Scientist: The target is a bacterial NIPSNAP domain-containing protein: MIVDIRTYKFQPGKMQAWLKLYEDLAWPLQQKHLGECLGFYTTIEGALHQVVHIWRYESQADRETRRNALAQEPNWAKFLAETAKLDGFLSMENKLAKETPFFSAK

The starting design is a 92-residue minibinder: SSRTREEVEALGRALIRAAEAFLREHGRTVRSAAQDPDFLLELLRALKADGRFHSREAGYPLARYFVDQLRDEGFPDRRLANLRFVMYDHFD

A model of the two together, with the target as the first chain:
Amino acid sequence: MIVDIRTYKFQPGKMQAWLKLYEDLAWPLQQKHLGECLGFYTTIEGALHQVVHIWRYESQADRETRRNALAQEPNWAKFLAETAKLDGFLSMENKLAKETPFFSAK
Amino acid sequence: SSRTREEVEALGRALIRAAEAFLREHGRTVRSAAQDPDFLLELLRALKADGRFHSREAGYPLARYFVDQLRDEGFPDRRLANLRFVMYDHFD
């Protein structure tokens, strides 16, 4: 089991517009193709204008297979094109991690 | 599967050449493609339909190629960050 921890940082005023696009175009497709979403958050204090979302997969190979299937969806290409038009990102990163021996998410 | 550094570099060069061919076929440049998100995603989907390019190892050199060329042309960092997001996420 591995997790993909994704952190996106937005220009002020752009995050809510992106979340709308995400809900409309991306979320249904990710539910269809990806593993389990463990959490999807916006920051409320500290480093603002950020989205953190966390996905669980059985392996790196499972993640690659599922993300490749997602990338073939025409509406995923539409989501990425609309995201580019919004022009709201400052940065993105992801970390592939595994659970520690003393913790398993339920 | 495990790839050598040389194989990864050759795959990245092959993807860049395929992108350049697609651009020429459609009468586009890196600049015009980067300013047209619908066309950019058409290009990226066409490239990924080739099974050789299903990994970030192949796609990240292409993303860097685009970003570096546009930086040299004076595009602002904000615009480059958005291009980087789209291209990296597509191949991630």
């Amino acid at each position: 089991m591995i997790v993909d921890i994704r952190t996106y940082k937005f220009q002020p005023g752009k995050m809510q517009a992106w979340l709308k696009l995400y809900e409309d175009l991306a979320w249904p497709l990710q539910q269809k193709h990806l593993g389990e979403c463990l959490g999807f958050y916006t920051t409320i204090e500290g480093a603002l204008h950020q989205v953190v979302h966390i996905w669980r997969y059985e392996s790196q190979a499972d993640r690659e297979t599922r993300r490749n299937a997602l990338a073939q969806e025409p509406n995923w290409a539409k989501f990425l094109a609309e995201t580019a038009k919004l022009d709201g990102f400052l940065s993105m990163e992801n970390k592939l991690a595994k659970e520690t021996p003393f913790f398993s998410a339920k | 599967s495990s790839r050598t550094r040389e194989e990864v570099e050759a795959l990245g060069r092959a993807l860049i050449r395929a992108a350049e061919a697609f651009l020429r076929e459609h009468g586009r440049t890196v600049r015009s493609a980067a300013q047209d998100p619908d066309f950019l995603l058409e290009l990226l989907r066409a490239l990924k339909a080739d099974g050789r390019f299903h990994s970030r190892e192949a796609g990240y050199p292409l993303a860097r190629y685009f970003v570096d060329q546009l930086r040299d042309e004076g595009f602002p960092d904000r615009r480059l960050a958005n291009l980087r997001f789209v291209m990296y996420d597509h191949f991630d």

How does it sit?

Colleague: The structures and binding outcomes here are all computational estimates, and none has been measured. The binder's third helix lies against the target's helical surface around Ala77, Leu80 and Ala81. Its fifth helix runs past the target's Asp87 to Phe89 loop and reaches the strands, and its last residue meets target arginines. Each substitution is made on the running best and kept only if it improves the prediction.

Scientist: Binder Phe85, in the fifth helix, rests against target Tyr8, Thr83, Phe89 and Met92. Is phenylalanine 85 to isoleucine an improvement?

Colleague: No, predicted binding is neither better nor worse, so the start remains the running best. Isoleucine keeps target Phe89 and Met92 and trades Tyr8 and Thr83 for Ser91. A smaller hydrophobic side chain seems sufficient.

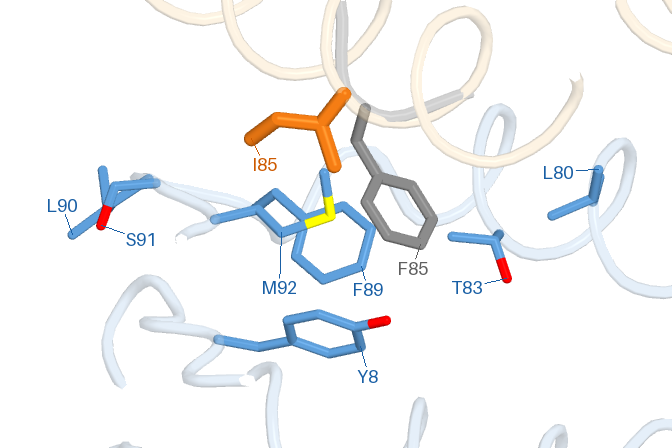
Phenylalanine 85 to isoleucine, with the old side chain gray, the new one orange, and target residues including Tyr8, Phe89 and Met92 blue. Only one of the repeated predictions is pictured each time, with dashes for its possible hydrogen bonds; the text follows the consensus of the predictions, so the two can differ.

Scientist: On the same helix, Asn82 hydrogen-bonds to target Asp87 and the backbone of Gly88 and Phe89. How would you characterise asparagine 82 to methionine?

Colleague: Predicted binding is severely impaired, and no reliable pose emerges. Methionine lacks the amide that probably anchors this target loop.

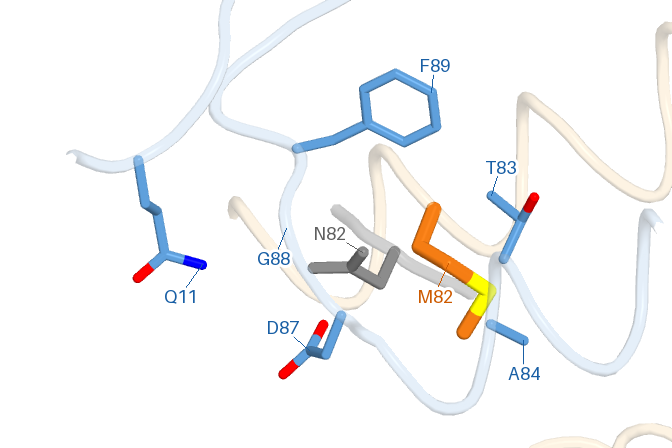
Asparagine 82 to methionine, beside target Asp87, Gly88 and Phe89.

Scientist: Arg78, also in that helix, touches target Gln11 and forms a salt bridge with Asp87. Does arginine 78 to aspartate do anything to binding?

Colleague: Yes, it is predicted to weaken it, and the binder's placement becomes uncertain. A negative charge facing target Asp87 plausibly turns attraction into repulsion.

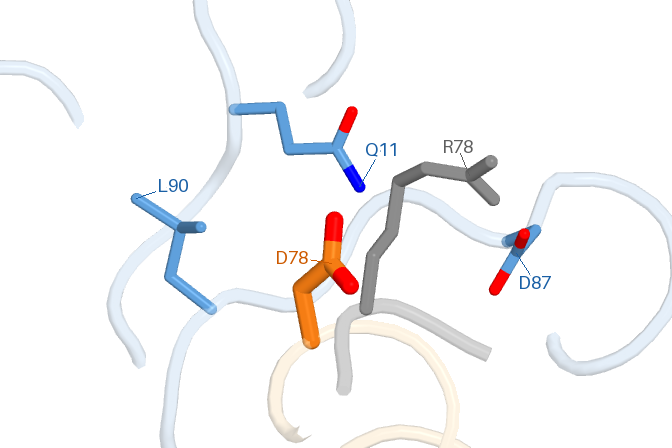
Arginine 78 to aspartate, near target Gln11, Asp87 and Leu90.

Scientist: His54, in a binder loop, leans on target Asn68 and bonds to it through its own backbone. Could histidine 54 to tyrosine give a tighter hold?

Colleague: No, the modelled hold is much looser. There is no dependable pose to inspect, but the larger ring may not fit beside the target helix.

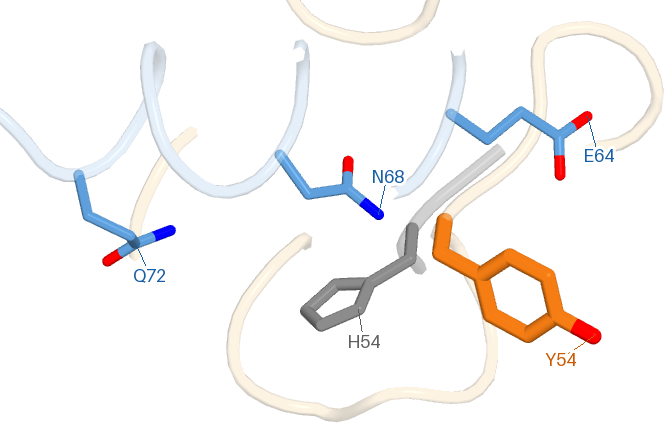
Histidine 54 to tyrosine, with target Glu64, Asn68 and Gln72.

Scientist: Lys48, in the binder's third helix, also hydrogen-bonds to target Asn68. Can you tell me whether lysine 48 to phenylalanine damages the interface?

Colleague: Yes, binding is expected to suffer badly. The complex cannot be placed with confidence, perhaps because the ring adds bulk and cannot supply that hydrogen bond.

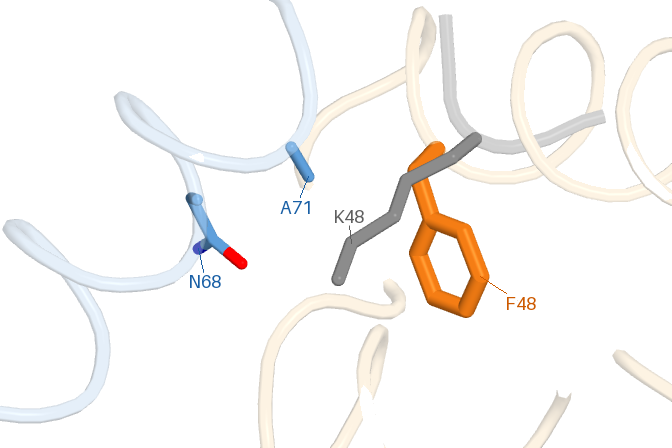
Lysine 48 to phenylalanine, near target Asn68 and Ala71.

Scientist: Could lysine 48 to threonine, a polar replacement for that partner of target Asn68, boost affinity?

Colleague: No, predicted affinity falls sharply, again without a trustworthy pose. Threonine is probably too short to reach, so both length and hydrogen bonding seem to matter here.

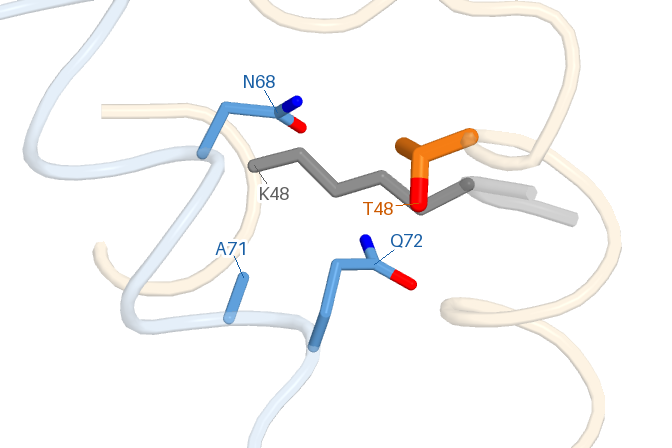
Lysine 48 to threonine, near target Asn68, Ala71 and Gln72.

Scientist: Binder Asp89, in the fifth helix, forms salt bridges with target Arg6 and Arg67, plus a backbone hydrogen bond to Arg67. Does aspartate 89 to isoleucine represent an improvement?

Colleague: Yes, a large predicted improvement, and this design becomes the running best. Isoleucine gives up the salt bridges, keeps the backbone bond, and nestles among target Tyr8, Leu80, Phe89 and Met92. Filling that hydrophobic pocket apparently outweighs the lost charge pairs.

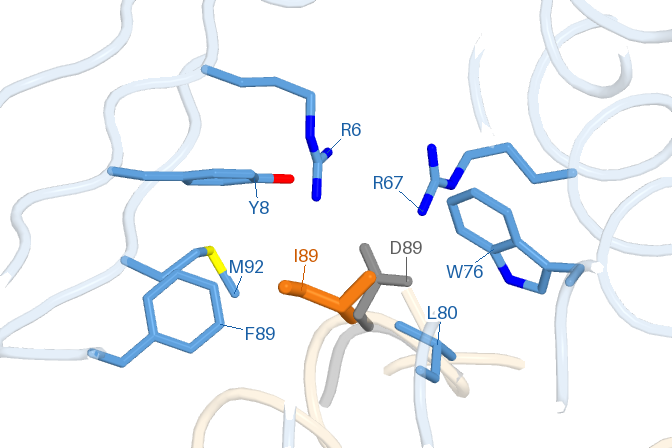
Aspartate 89 to isoleucine, among target Arg6, Tyr8, Arg67, Leu80, Phe89 and Met92.

Scientist: With binder Ile89 in that pocket, what is the outcome of isoleucine 89 to valine?

Colleague: Computed binding is greatly impaired, so isoleucine stays. Valine touches target Trp76 and Leu80 but loses Tyr8, Phe89, Met92 and the backbone bond to Arg67. One carbon smaller, it seems unable to span the pocket.

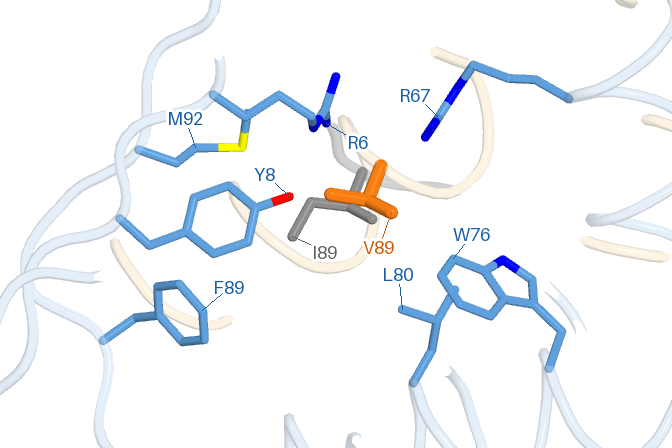
Isoleucine 89 to valine, among target Tyr8, Trp76, Leu80 and Phe89.

Scientist: The binder's terminal Asp92 lies near target Asp4, pairs with Arg6 and Arg63, and bonds to Arg67 through its backbone. Does aspartate 92 to lysine affect binding at all?

Colleague: Yes, it weakens predicted binding drastically, leaving no convincing pose. The likely cause is a positive side chain placed among the target's arginines.

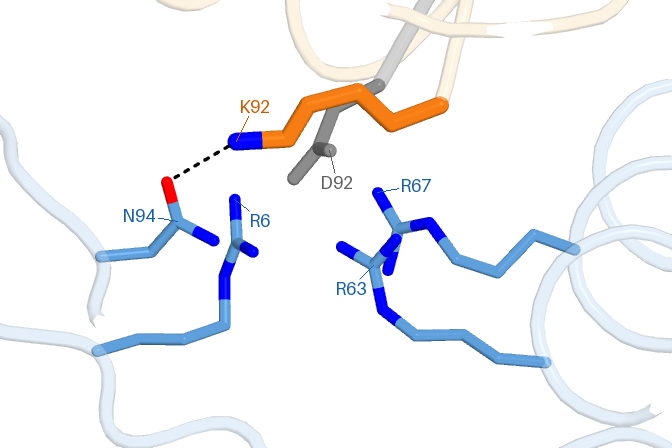
Aspartate 92 to lysine, beside target Arg6, Arg63 and Arg67.

Scientist: Binder His90, in the fifth helix, touches target Leu80. Could histidine 90 to phenylalanine tighten the hold?

Colleague: Yes, the modelled hold is tighter, and Phe90 joins Ile89 in the running best. The new ring contacts target Ala71, Trp76 and Leu80, and binder Ile89 now reaches Trp76 too. A nonpolar ring probably suits this greasy patch better than polar histidine.

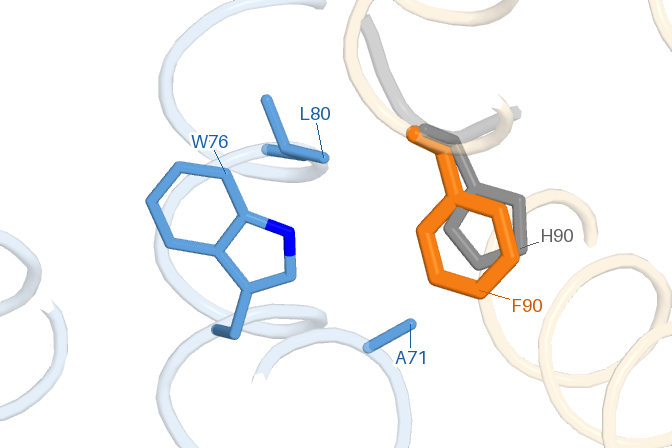
Histidine 90 to phenylalanine, with target Ala71, Trp76 and Leu80.

Scientist: Binder Asp92 still pairs with target Arg6 and Arg63. Does aspartate 92 to tyrosine damage the interface?

Colleague: Yes, binding is expected to suffer. Tyrosine lies against target Asn94 and makes a backbone hydrogen bond to Arg63, but both salt bridges vanish. Together with the lysine result, this suggests that the site prefers a negative charge.

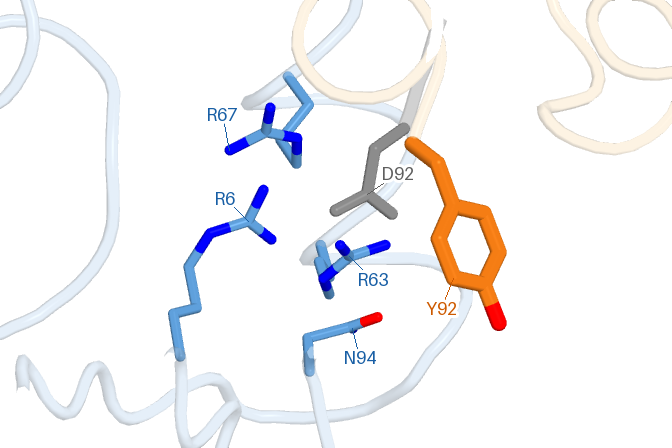
Aspartate 92 to tyrosine, beside target Arg6, Arg63, Arg67 and Asn94.

Scientist: Binder Arg78 still meets target Gln11 and Asp87. Could arginine 78 to glutamine raise affinity?

Colleague: No, predicted affinity stays level, so arginine remains. Glutamine keeps the contact with target Gln11 and hydrogen-bonds to Asp87's side chain and backbone. A neutral donor can apparently replace the salt bridge, whereas aspartate cannot.

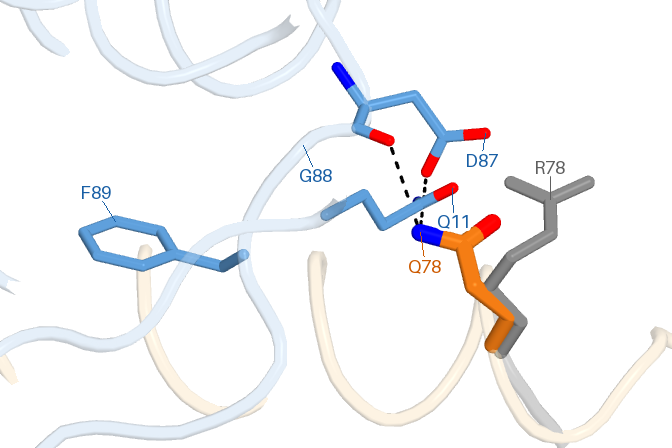
Arginine 78 to glutamine, near target Gln11 and Asp87.

Scientist: Binder Asn82 now bonds to target Asp87 and the backbone of Ala84, Gly88 and Phe89. Is asparagine 82 to glutamine an improvement?

Colleague: No, computed binding is about the same, and asparagine stays. Glutamine loses the bonds to target Ala84 and Asp87 but retains those to Gly88 and Phe89. Keeping an amide may be why it is tolerated where methionine is not.

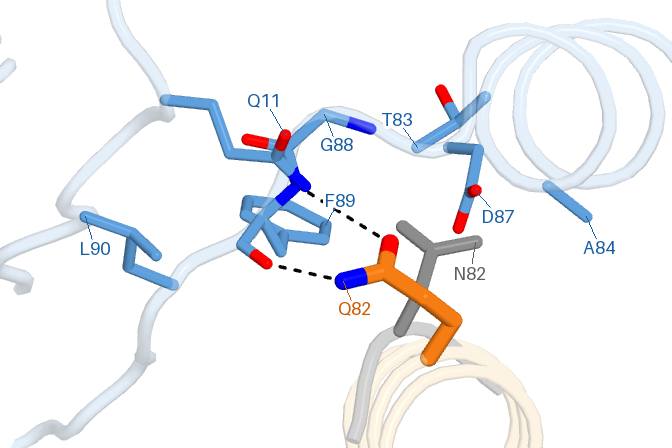
Asparagine 82 to glutamine, beside target Ala84, Asp87, Gly88 and Phe89.

Scientist: In the running best, binder Phe85 lies along target Phe89, Leu90, Ser91 and Met92. How does phenylalanine 85 to isoleucine fare in this setting?

Colleague: Predicted binding improves, and Ile85 enters the running best. It keeps those contacts except target Leu90, while binder Lys48 gains a backbone bond to target Gln72 and some contacts elsewhere drop away. The contacts don't clearly explain the gain. Since this substitution is neutral in the starting design, its value seems to depend on the changes at binder positions 89 and 90.

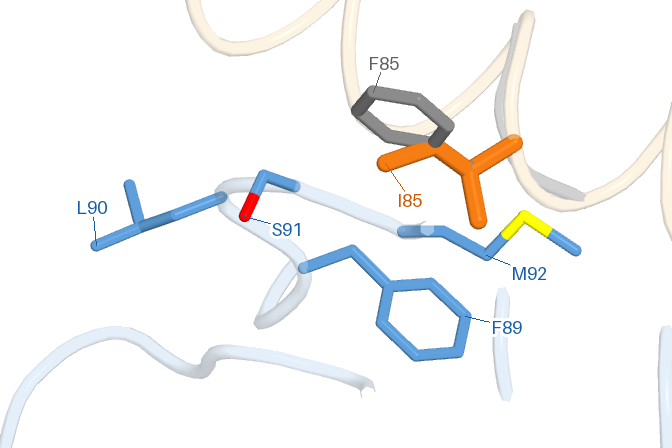
Phenylalanine 85 to isoleucine, with target Phe89, Leu90, Ser91 and Met92.

Scientist: Binder Ile89 now sits against target Tyr8, Leu80 and Phe89, with its backbone bonded to Arg67. Could isoleucine 89 to glycine give a firmer hold?

Colleague: No, the predicted hold is far looser. Glycine only grazes target Arg67. It presumably leaves the pocket empty, and its flexibility may also unsettle the binder's helix.

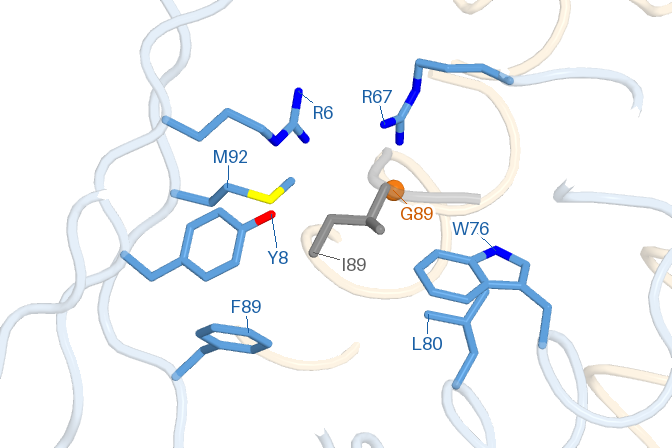
Isoleucine 89 to glycine, among target Tyr8, Arg67, Leu80 and Phe89.

Scientist: Binder Val86, in the fifth helix, fits against target Leu80, Ala84 and Phe89. Would valine 86 to phenylalanine harm the interface?

Colleague: Yes, modelled binding suffers heavily. The ring keeps target Leu80 and Ala84 but loses Phe89, and binder Arg45 no longer rests on target Gln72 and Pro74. The extra bulk may wedge the surfaces apart.

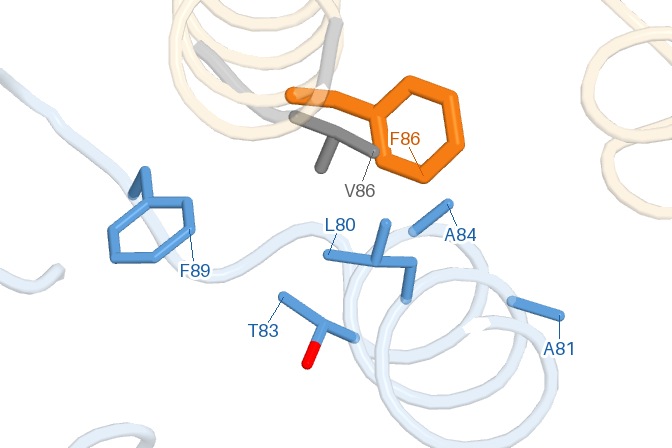
Valine 86 to phenylalanine, near target Leu80, Ala84 and Phe89.

Scientist: Pro76, in a binder loop, has no lasting contact with the target. Could proline 76 to aspartate boost binding?

Colleague: No, binding is predicted to stay level, so proline remains. Aspartate finds no consistent partner either, probably because the position lies outside the interface.

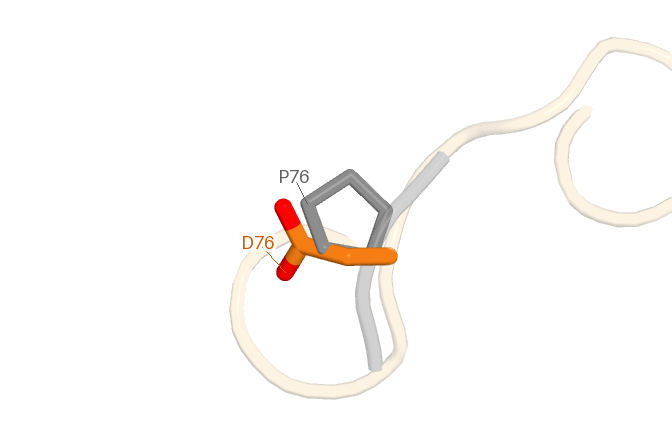
Proline 76 to aspartate, with no target residue close enough to be drawn.

Scientist: Which design is best overall?

Colleague: The one combining aspartate 89 to isoleucine, histidine 90 to phenylalanine and phenylalanine 85 to isoleucine. It is predicted to bind far better than the start, with a confidently modelled interface. Its sequence is: SSRTREEVEALGRALIRAAEAFLREHGRTVRSAAQDPDFLLELLRALKADGRFHSREAGYPLARYFVDQLRDEGFPDRRLANLRIVMYIFFD

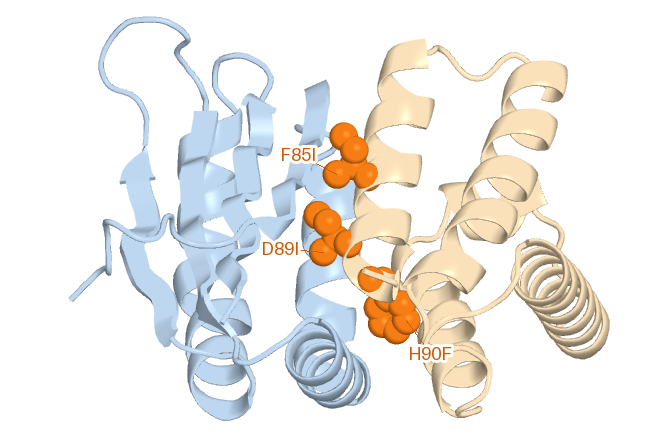
The whole final complex, with the target pale blue, the binder pale orange, and side chains that differ from the start as orange spheres.

Scientist: So what does this target want from a binder?

Colleague: The predictions favor a carefully sized hydrophobic face on the binder's fifth helix. Isoleucine at 89 brings the largest gain, reaching target Tyr8, Leu80 and Phe89. Phenylalanine at binder position 90 covers target Ala71, Trp76 and Leu80. With those two present, isoleucine is preferred at binder position 85, while 86 does better with compact valine than with a large ring.

Around that core, they favor keeping the binder's polar anchors: an amide at 82 for the target loop's backbone, arginine or glutamine at 78 for target Asp87, aspartate at 92 for the target arginines, and Lys48 and His54 for target Asn68.

They disfavor shrinking binder position 89, crowding 54 or 86, removing the hydrogen bonds at 48 or 82, and reversing the charge at 78 or 92.